How do you grip a protein surface where greasy side chains lie right beside charged ones, mostly on loops? A binder must cover the former without stranding the latter away from water. That is the problem posed by the U-box domain of putative U-box domain-containing protein 53 from Arabidopsis thaliana.

Here is the target: QPPSHFFCPLLKDVMKEPCIAADGYTYDRRAIEEWMENHRTSPVTNSPLQNVNLLPNHTLYAAIVEWRNRNQ

And here is our starting antibody Fv: VH: QVQLVQSGAEVKKPGSSVKVSCKASGGLSNVYRYSWVRQAPGQGLEYLGYIVLLVRHINYNEKFKGRVTITADKSTSTAYMELSSLRSEDTAVYYCARFNFLVRSADSDVDVWGQGTMVTVSS VL: DVVMTQSPLSLPVTLGQPASISCRSSQSLLNSFGDNDLNWFQQRPGQSPRRLIYKASNRASGVPDRFSGSGSGTDFTLKISRVEAEDVGVYYCMQDVYTPDTFGQGTKLEIK

Folding the sequences together gives this model.
Amino acid sequence: QPPSHFFCPLLKDVMKEPCIAADGYTYDRRAIEEWMENHRTSPVTNSPLQNVNLLPNHTLYAAIVEWRNRNQ
Amino acid sequence: QVQLVQSGAEVKKPGSSVKVSCKASGGLSNVYRYSWVRQAPGQGLEYLGYIVLLVRHINYNEKFKGRVTITADKSTSTAYMELSSLRSEDTAVYYCARFNFLVRSADSDVDVWGQGTMVTVSS
Amino acid sequence: DVVMTQSPLSLPVTLGQPASISCRSSQSLLNSFGDNDLNWFQQRPGQSPRRLIYKASNRASGVPDRFSGSGSGTDFTLKISRVEAEDVGVYYCMQDVYTPDTFGQGTKLEIK
Repeated sequence: QPPSHFFCPLLKDVMKEPCIAADGYTYDRRAIEEWMENHRTSPVTNSPLQNVNLLPNHTLYAAIVEWRNRNQ
Repeated sequence: QVQLVQSGAEVKKPGSSVKVSCKASGGLSNVYRYSWVRQAPGQGLEYLGYIVLLVRHINYNEKFKGRVTITADKSTSTAYMELSSLRSEDTAVYYCARFNFLVRSADSDVDVWGQGTMVTVSS
Repeated sequence: DVVMTQSPLSLPVTLGQPASISCRSSQSLLNSFGDNDLNWFQQRPGQSPRRLIYKASNRASGVPDRFSGSGSGTDFTLKISRVEAEDVGVYYCMQDVYTPDTFGQGTKLEIK
């Protein structure tokens, strides 16, 4: 079982490309990009997002890759 | 008032496939998860998988490894679950359900369930 | 898979009396947002399931206040303060923190 913080809130599944949004939460990049096409609110808090910038979450990505390699 | 209306009961032979439809009266939504759950006669509930339409993400219960296929057609507002290589133990009522995946949505406490589709697999 | 264990599996209750159903998970259901994603469903005879409780203690819309949920981590309880005839059915706990979603075995509530 993967740790629950590896799960994208929009997909309810392990992220492939974790990115931090303006609300401080991490999402799979594809999902949050598509969400922001039609929504200006946080998927988690329902509060307005201050911007549409995304930052790669390199530390979480490394942890997910390590977890996947360990569970082959 | 969203409703999920499922296709009618089916009787199938072992080794065949069944495809159950689930039509959403208000259309399929990107902000909900469409899940499939089954219930064998006299038994509990068992999860099959879900689809999230936002990016067409699909997750399957590994127990059904390769036998279940979940799809959706937004133009007809219909989700589908297909189960192949049917066995007698697949005899069950199959439900579709719409669940909210948002953590803090005001609507997170409202589910919609289909009426169920009885699938009987008999030799 | 997260194993969900319910107790009791059969629950005969006198009308008007309280009922209590226990659910234990093989893993903590505390998610990364600080919520316990434990759900309770009711299935009346011949009907589709319906959600009663989400996030361990929140009543779903339209659920009477005689239903309450409690617990955290791995141990959870559904209580009915005064059982009514319409409460007959099977009750399931369900976790949706981990994939796949998993249900308890069910508790059949009957009026004795």

HC and LC mark heavy- and light-chain residues, numbered sequentially along each chain; unmarked residues belong to the target. Every structure and outcome here is computed, and none is confirmed by experiment. Each trial modifies the best design so far, the template.

Trial 1 is HC Arg33Gln + HC Tyr50Asp. The arginine lies against Lys12, a like charge, while the tyrosine hydrogen-bonds to the backbone of Leu11 and Lys12. Predicted binding is far weaker, and the complex cannot be modelled reliably. Losing the tyrosine's bonds may outweigh any relief from repulsion.

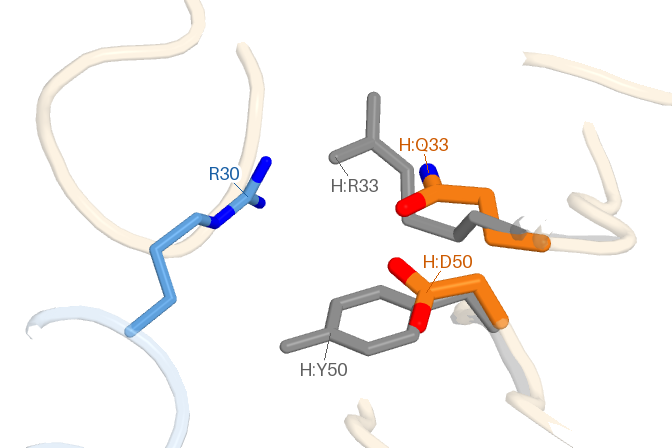
HC Arg33Gln + HC Tyr50Asp with Arg30, the old binder overlaid on the new pose, with old side chains gray, new ones orange and target residues blue. Only one of the repeated predictions is pictured each time, with dashes for its possible hydrogen bonds; only those that persist from model to model count as bonds in the text.

Trial 2 is HC His57Tyr + LC Gln27Leu. The histidine touches Leu11 and hydrogen-bonds to Asp13; the glutamine rests against Gln1. The calculation strongly disfavors the pair and yields no trustworthy pose. Perhaps the larger tyrosine cannot reproduce the bond to Asp13.

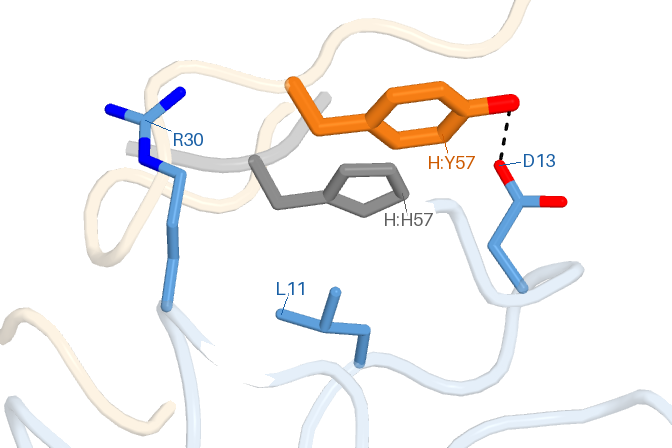
HC His57Tyr with Leu11, Asp13 and Arg30.

Trial 3, HC His57Tyr + LC Ser32His, combines the same histidine replacement with a change to a serine touching His5. Predicted affinity is lower, and the pose is again uncertain. Suspicion falls on the shared tyrosine, though it is never tested alone.

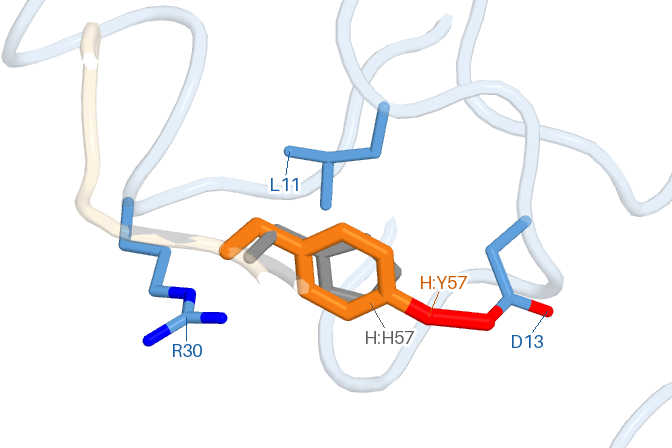
HC His57Tyr in this pairing, with Leu11, Asp13 and Arg30.

Trial 4 is HC Val31Tyr + HC Val55Ala + HC Phe101Pro. The first valine touches Trp35, the second Arg30 and Glu34, and the phenylalanine Leu10. This set is expected to reduce affinity greatly. With no dependable pose, we cannot tell which substitution is responsible.

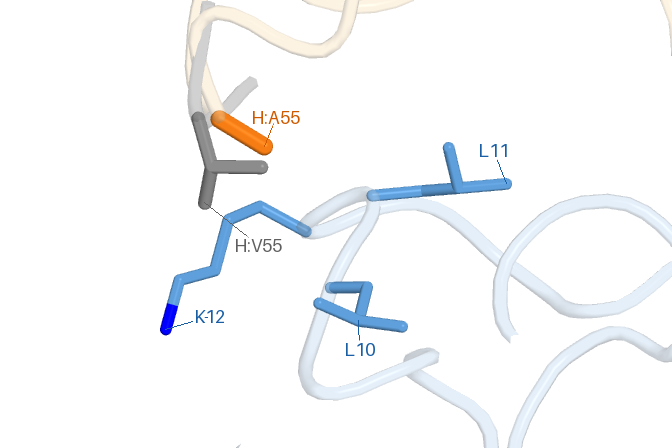
HC Val55Ala with Leu10, Leu11 and Lys12, the old binder overlaid on the new pose.

Trial 5 is LC Asn31Ser + LC Thr99Pro. The asparagine grazes Ser4, and the threonine hydrogen-bonds to the Lys12 backbone. Predicted binding is stronger, so this becomes the template. The serine remains peripheral, the proline trades that bond for contact with Phe7, and LC Gln27 leaves Gln1. Proline rings sit well against aromatic ones, which may explain the gain.

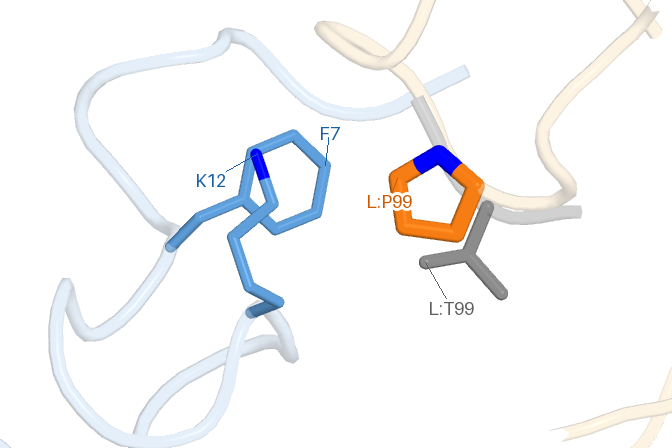
LC Thr99Pro with Phe7 and Lys12.

Trial 6 is HC Val103Pro + HC Arg104Ala + LC Phe33Ile. The valine skims Pro9, Pro43 and Val44; the arginine touches Val44 and bonds with it backbone to backbone; the phenylalanine covers Pro9, Tyr25 and Val44. The set is predicted to be advantageous and is carried forward.

Now the proline settles against Pro9 and Val44, the alanine lies along Pro43 to Asn46 with a backbone bond to Pro43, and the isoleucine covers the same patch as before. LC Leu30 and LC Ser32 gain hydrogen bonds to Ser4 and the Phe7 backbone. Compact side chains may let both loops sit closer.

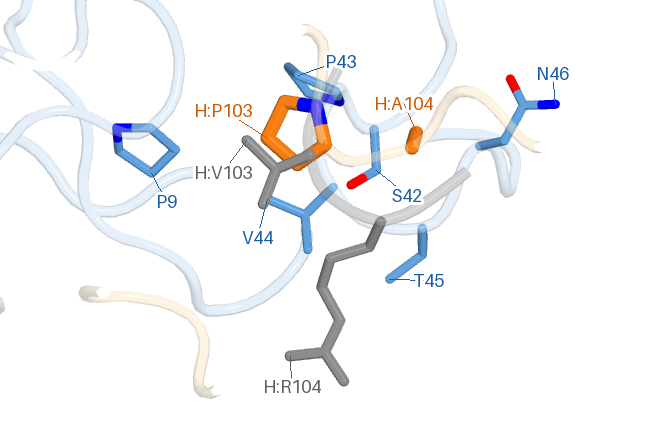
HC Val103Pro + HC Arg104Ala with Pro9 and Ser42 through Asn46, the old binder overlaid on the new pose.

Trial 7 is HC Val55Ala + HC Phe101Pro + LC Ser31Asp. The valine meets Arg30 and Glu34, the phenylalanine covers Leu10, and the serine brushes Ser4. Predicted affinity is lower. The alanine still reaches Arg30, but the proline hardly reaches Leu10, and HC His57 and LC Leu30 lose hydrogen bonds to Arg30 and Ser4. Uncovering Leu10 is one plausible cost.

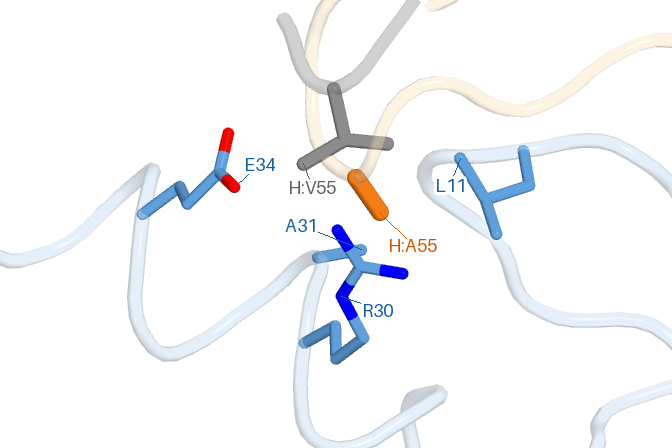
HC Val55Ala with Leu11, Arg30, Ala31 and Glu34.

Trial 8 is LC Ile33Leu + LC Tyr98Gln. The isoleucine sits on Pro9, Tyr25 and Val44, the tyrosine on Gln1, Ser4 and Phe7. Predicted binding is about the same, so the template stays. Leucine covers the same patch, suggesting some freedom of hydrophobic shape there, while glutamine retains only Phe7.

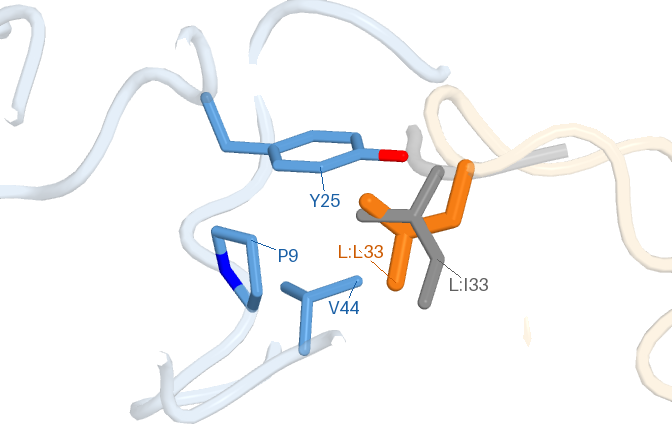
LC Ile33Leu with Pro9, Tyr25 and Val44.

Trial 9, HC Val55Ala + HC Phe101Ile, revisits the valine beside Arg30 and Glu34 and the phenylalanine over Leu10. It is expected to enhance affinity and becomes the template. Isoleucine keeps hold of Leu10, the alanine's backbone and HC Asn30 hydrogen-bond to Glu34, and HC Val52 meets Leu11. Since trials 4 and 7 share this alanine, their losses probably arise from its companions, with HC Phe101Pro common to both.

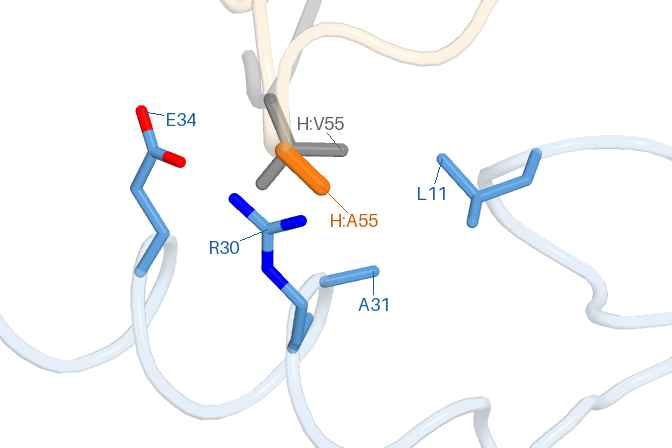
HC Val55Ala in this combination, with Leu11, Arg30, Ala31 and Glu34.

Trial 10 is LC Ser31Asp + LC Ile33Asn. The serine is at the fringe, by Ser4; the isoleucine covers Pro9, Tyr25 and Val44. The pair is predicted to be severely damaging. Asparagine scarcely engages that patch, and HC Ala104 loses its backbone bond to Pro43. A polar amide probably suits this greasy surface poorly, although the aspartate may contribute.

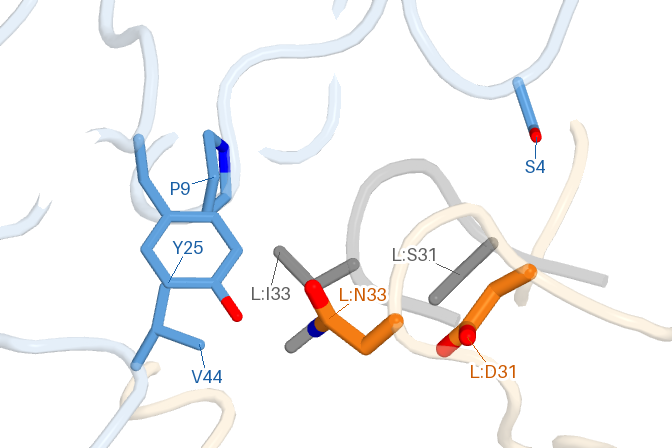
LC Ser31Asp + LC Ile33Asn with Ser4, Pro9, Tyr25 and Val44.

Trial 11 is HC Leu54His + LC Ile33Val. The leucine nestles among Leu10, Ala31, Glu34 and Trp35, and the isoleucine occupies the Pro9 patch. Predicted affinity is much lower. Valine preserves its predecessor's contacts, whereas histidine bonds to the Ala31 backbone but lets go of Leu10, and HC Asn30 loses its bond to Glu34. The new bond seems a poor exchange for hydrophobic packing, though the smaller valine could also matter.

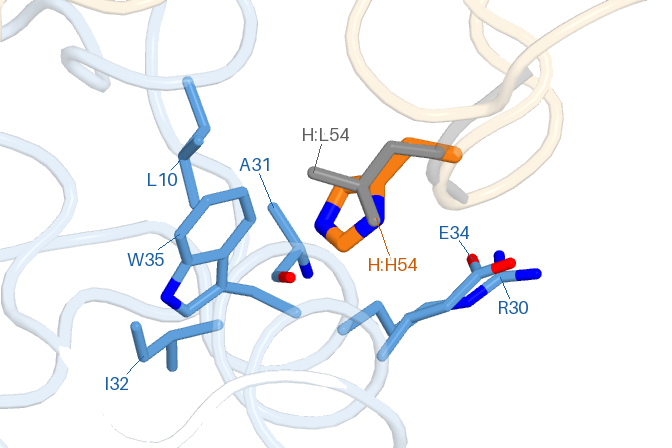
HC Leu54His with Leu10, Ala31, Glu34, Trp35 and their neighbors.

Trial 12 is HC Val52Met + LC Val97Thr. The first valine rests on Leu11; the second only skirts Ser4 and Phe7. The calculation disfavors this pair. Methionine still touches Leu11, but HC Tyr50 and HC Asn30 lose their bonds to Lys12 and Glu34, and HC Leu102 leaves Trp35. The longer side chain may displace its neighbors.

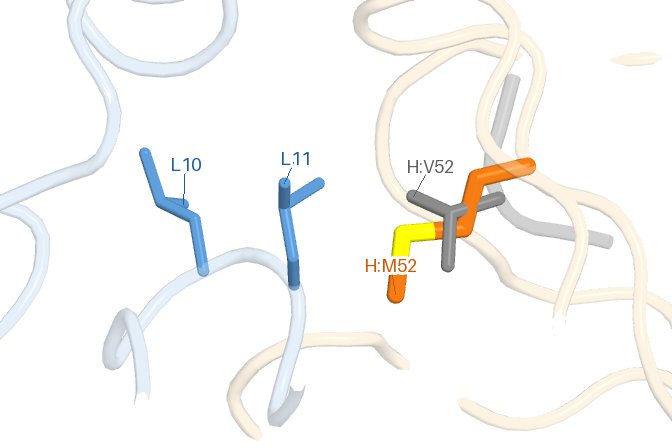
HC Val52Met with Leu10 and Leu11.

Trial 13 is HC Ser108Tyr + LC Tyr98Phe. The serine has no consistent target contact, while LC Tyr98 touches Gln1, Ser4 and Phe7. Predicted affinity is higher, and both substitutions join the template. Phenylalanine keeps Ser4 and Phe7, HC Tyr108 finds no steady partner, and HC Ala104 loses contacts, including its Pro43 bond. These contacts do not explain the gain.

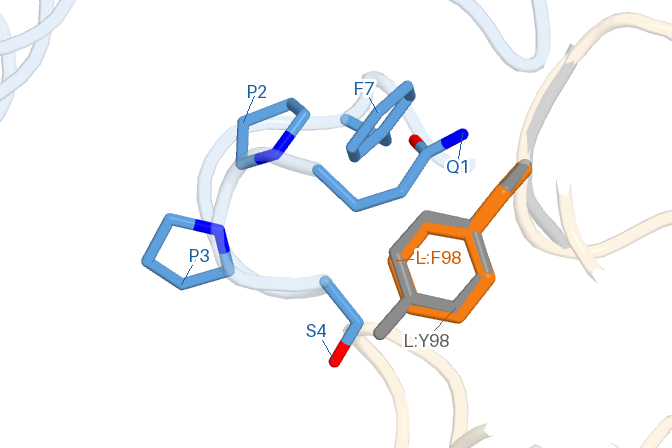
LC Tyr98Phe with Gln1 through Ser4 and Phe7.

Trial 14 applies LC Ser31Asp + LC Ile33Asn to this template, where the serine still grazes Ser4 and the isoleucine covers Pro9, Tyr25 and Val44. Predicted binding is again far weaker. Asparagine retains only a glancing contact with Tyr25, and HC Pro103 slips off Val44, reinforcing the inference that this patch needs nonpolar cover.

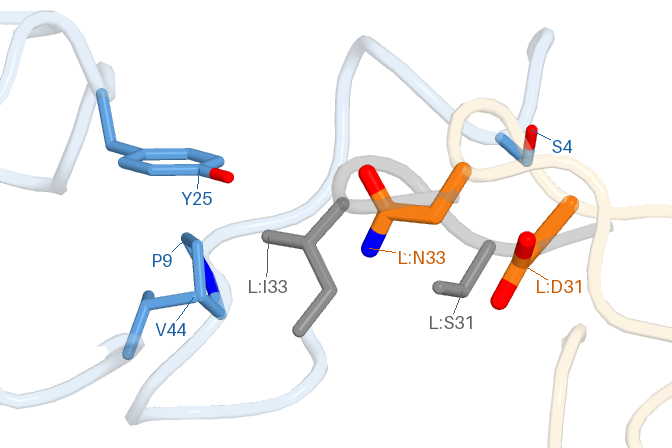
LC Ser31Asp + LC Ile33Asn on this template, with Ser4, Pro9, Tyr25 and Val44.

Trial 15, HC Ala55Val + HC Ala104Arg + LC Ser31Asn, restores three starting residues. HC Ala55 bonds through its backbone to Arg30 and Glu34, HC Ala104 touches Thr45, and the serine brushes Ser4. Predicted affinity is essentially unchanged, and the template stands. Valine meets Leu11, Arg30 and Glu34, arginine meets Val44, and asparagine stays peripheral. Unless effects cancel, the gains in trials 5, 6 and 9 probably owe more to the other substitutions made there.

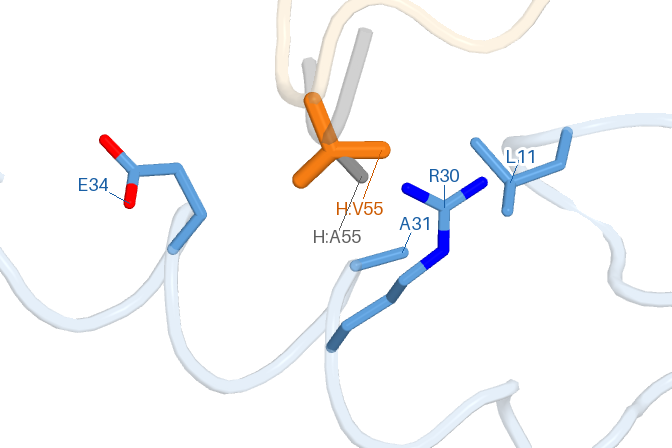
HC Ala55Val with Leu11, Arg30, Ala31 and Glu34.

So the best design overall comes from trial 13, with a confidently modelled interface and far stronger predicted binding than the start. It carries HC Val55Ala + HC Phe101Ile + HC Val103Pro + HC Arg104Ala + HC Ser108Tyr, together with LC Asn31Ser + LC Phe33Ile + LC Tyr98Phe + LC Thr99Pro.

Here is its sequence: VH: QVQLVQSGAEVKKPGSSVKVSCKASGGLSNVYRYSWVRQAPGQGLEYLGYIVLLARHINYNEKFKGRVTITADKSTSTAYMELSSLRSEDTAVYYCARFNILPASADYDVDVWGQGTMVTVSS VL: DVVMTQSPLSLPVTLGQPASISCRSSQSLLSSIGDNDLNWFQQRPGQSPRRLIYKASNRASGVPDRFSGSGSGTDFTLKISRVEAEDVGVYYCMQDVFPPDTFGQGTKLEIK

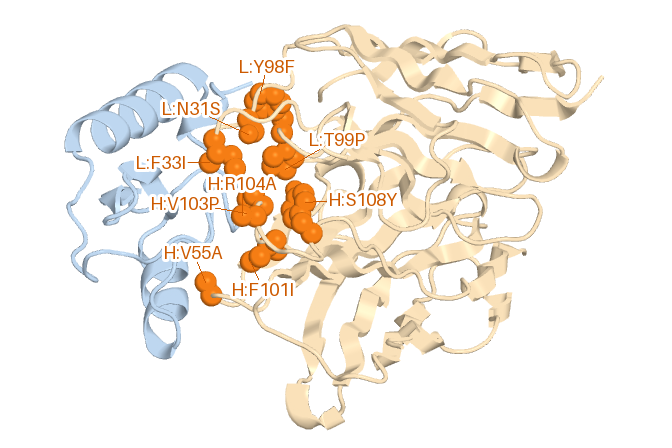
The whole final complex, with the target pale blue, the binder pale orange and side chains that differ from the start as orange spheres.

What, then, does this target want? The predictions favor nonpolar cover for its greasy patches: HC Leu54 and HC Ile101 over Leu10, a compact HC Val52 on Leu11, and isoleucine or leucine at LC position 33 over Pro9, Tyr25 and Val44. HC Pro103 adds cover on Val44, as LC Phe98 and LC Pro99 do on Phe7. They also favor keeping the hydrogen-bonding partners, HC Tyr50 for the Leu11 and Lys12 backbone and HC His57 for Asp13 and Arg30. HC positions 55 and 104 appear more forgiving.

The calculation disfavors variants with polar replacements for HC Leu54 or LC Ile33, bulkier residues at HC positions 52 or 57, proline at HC position 101, or aspartate at HC position 50 or LC position 31. Because the substitutions always come in groups, each of these preferences remains an inference.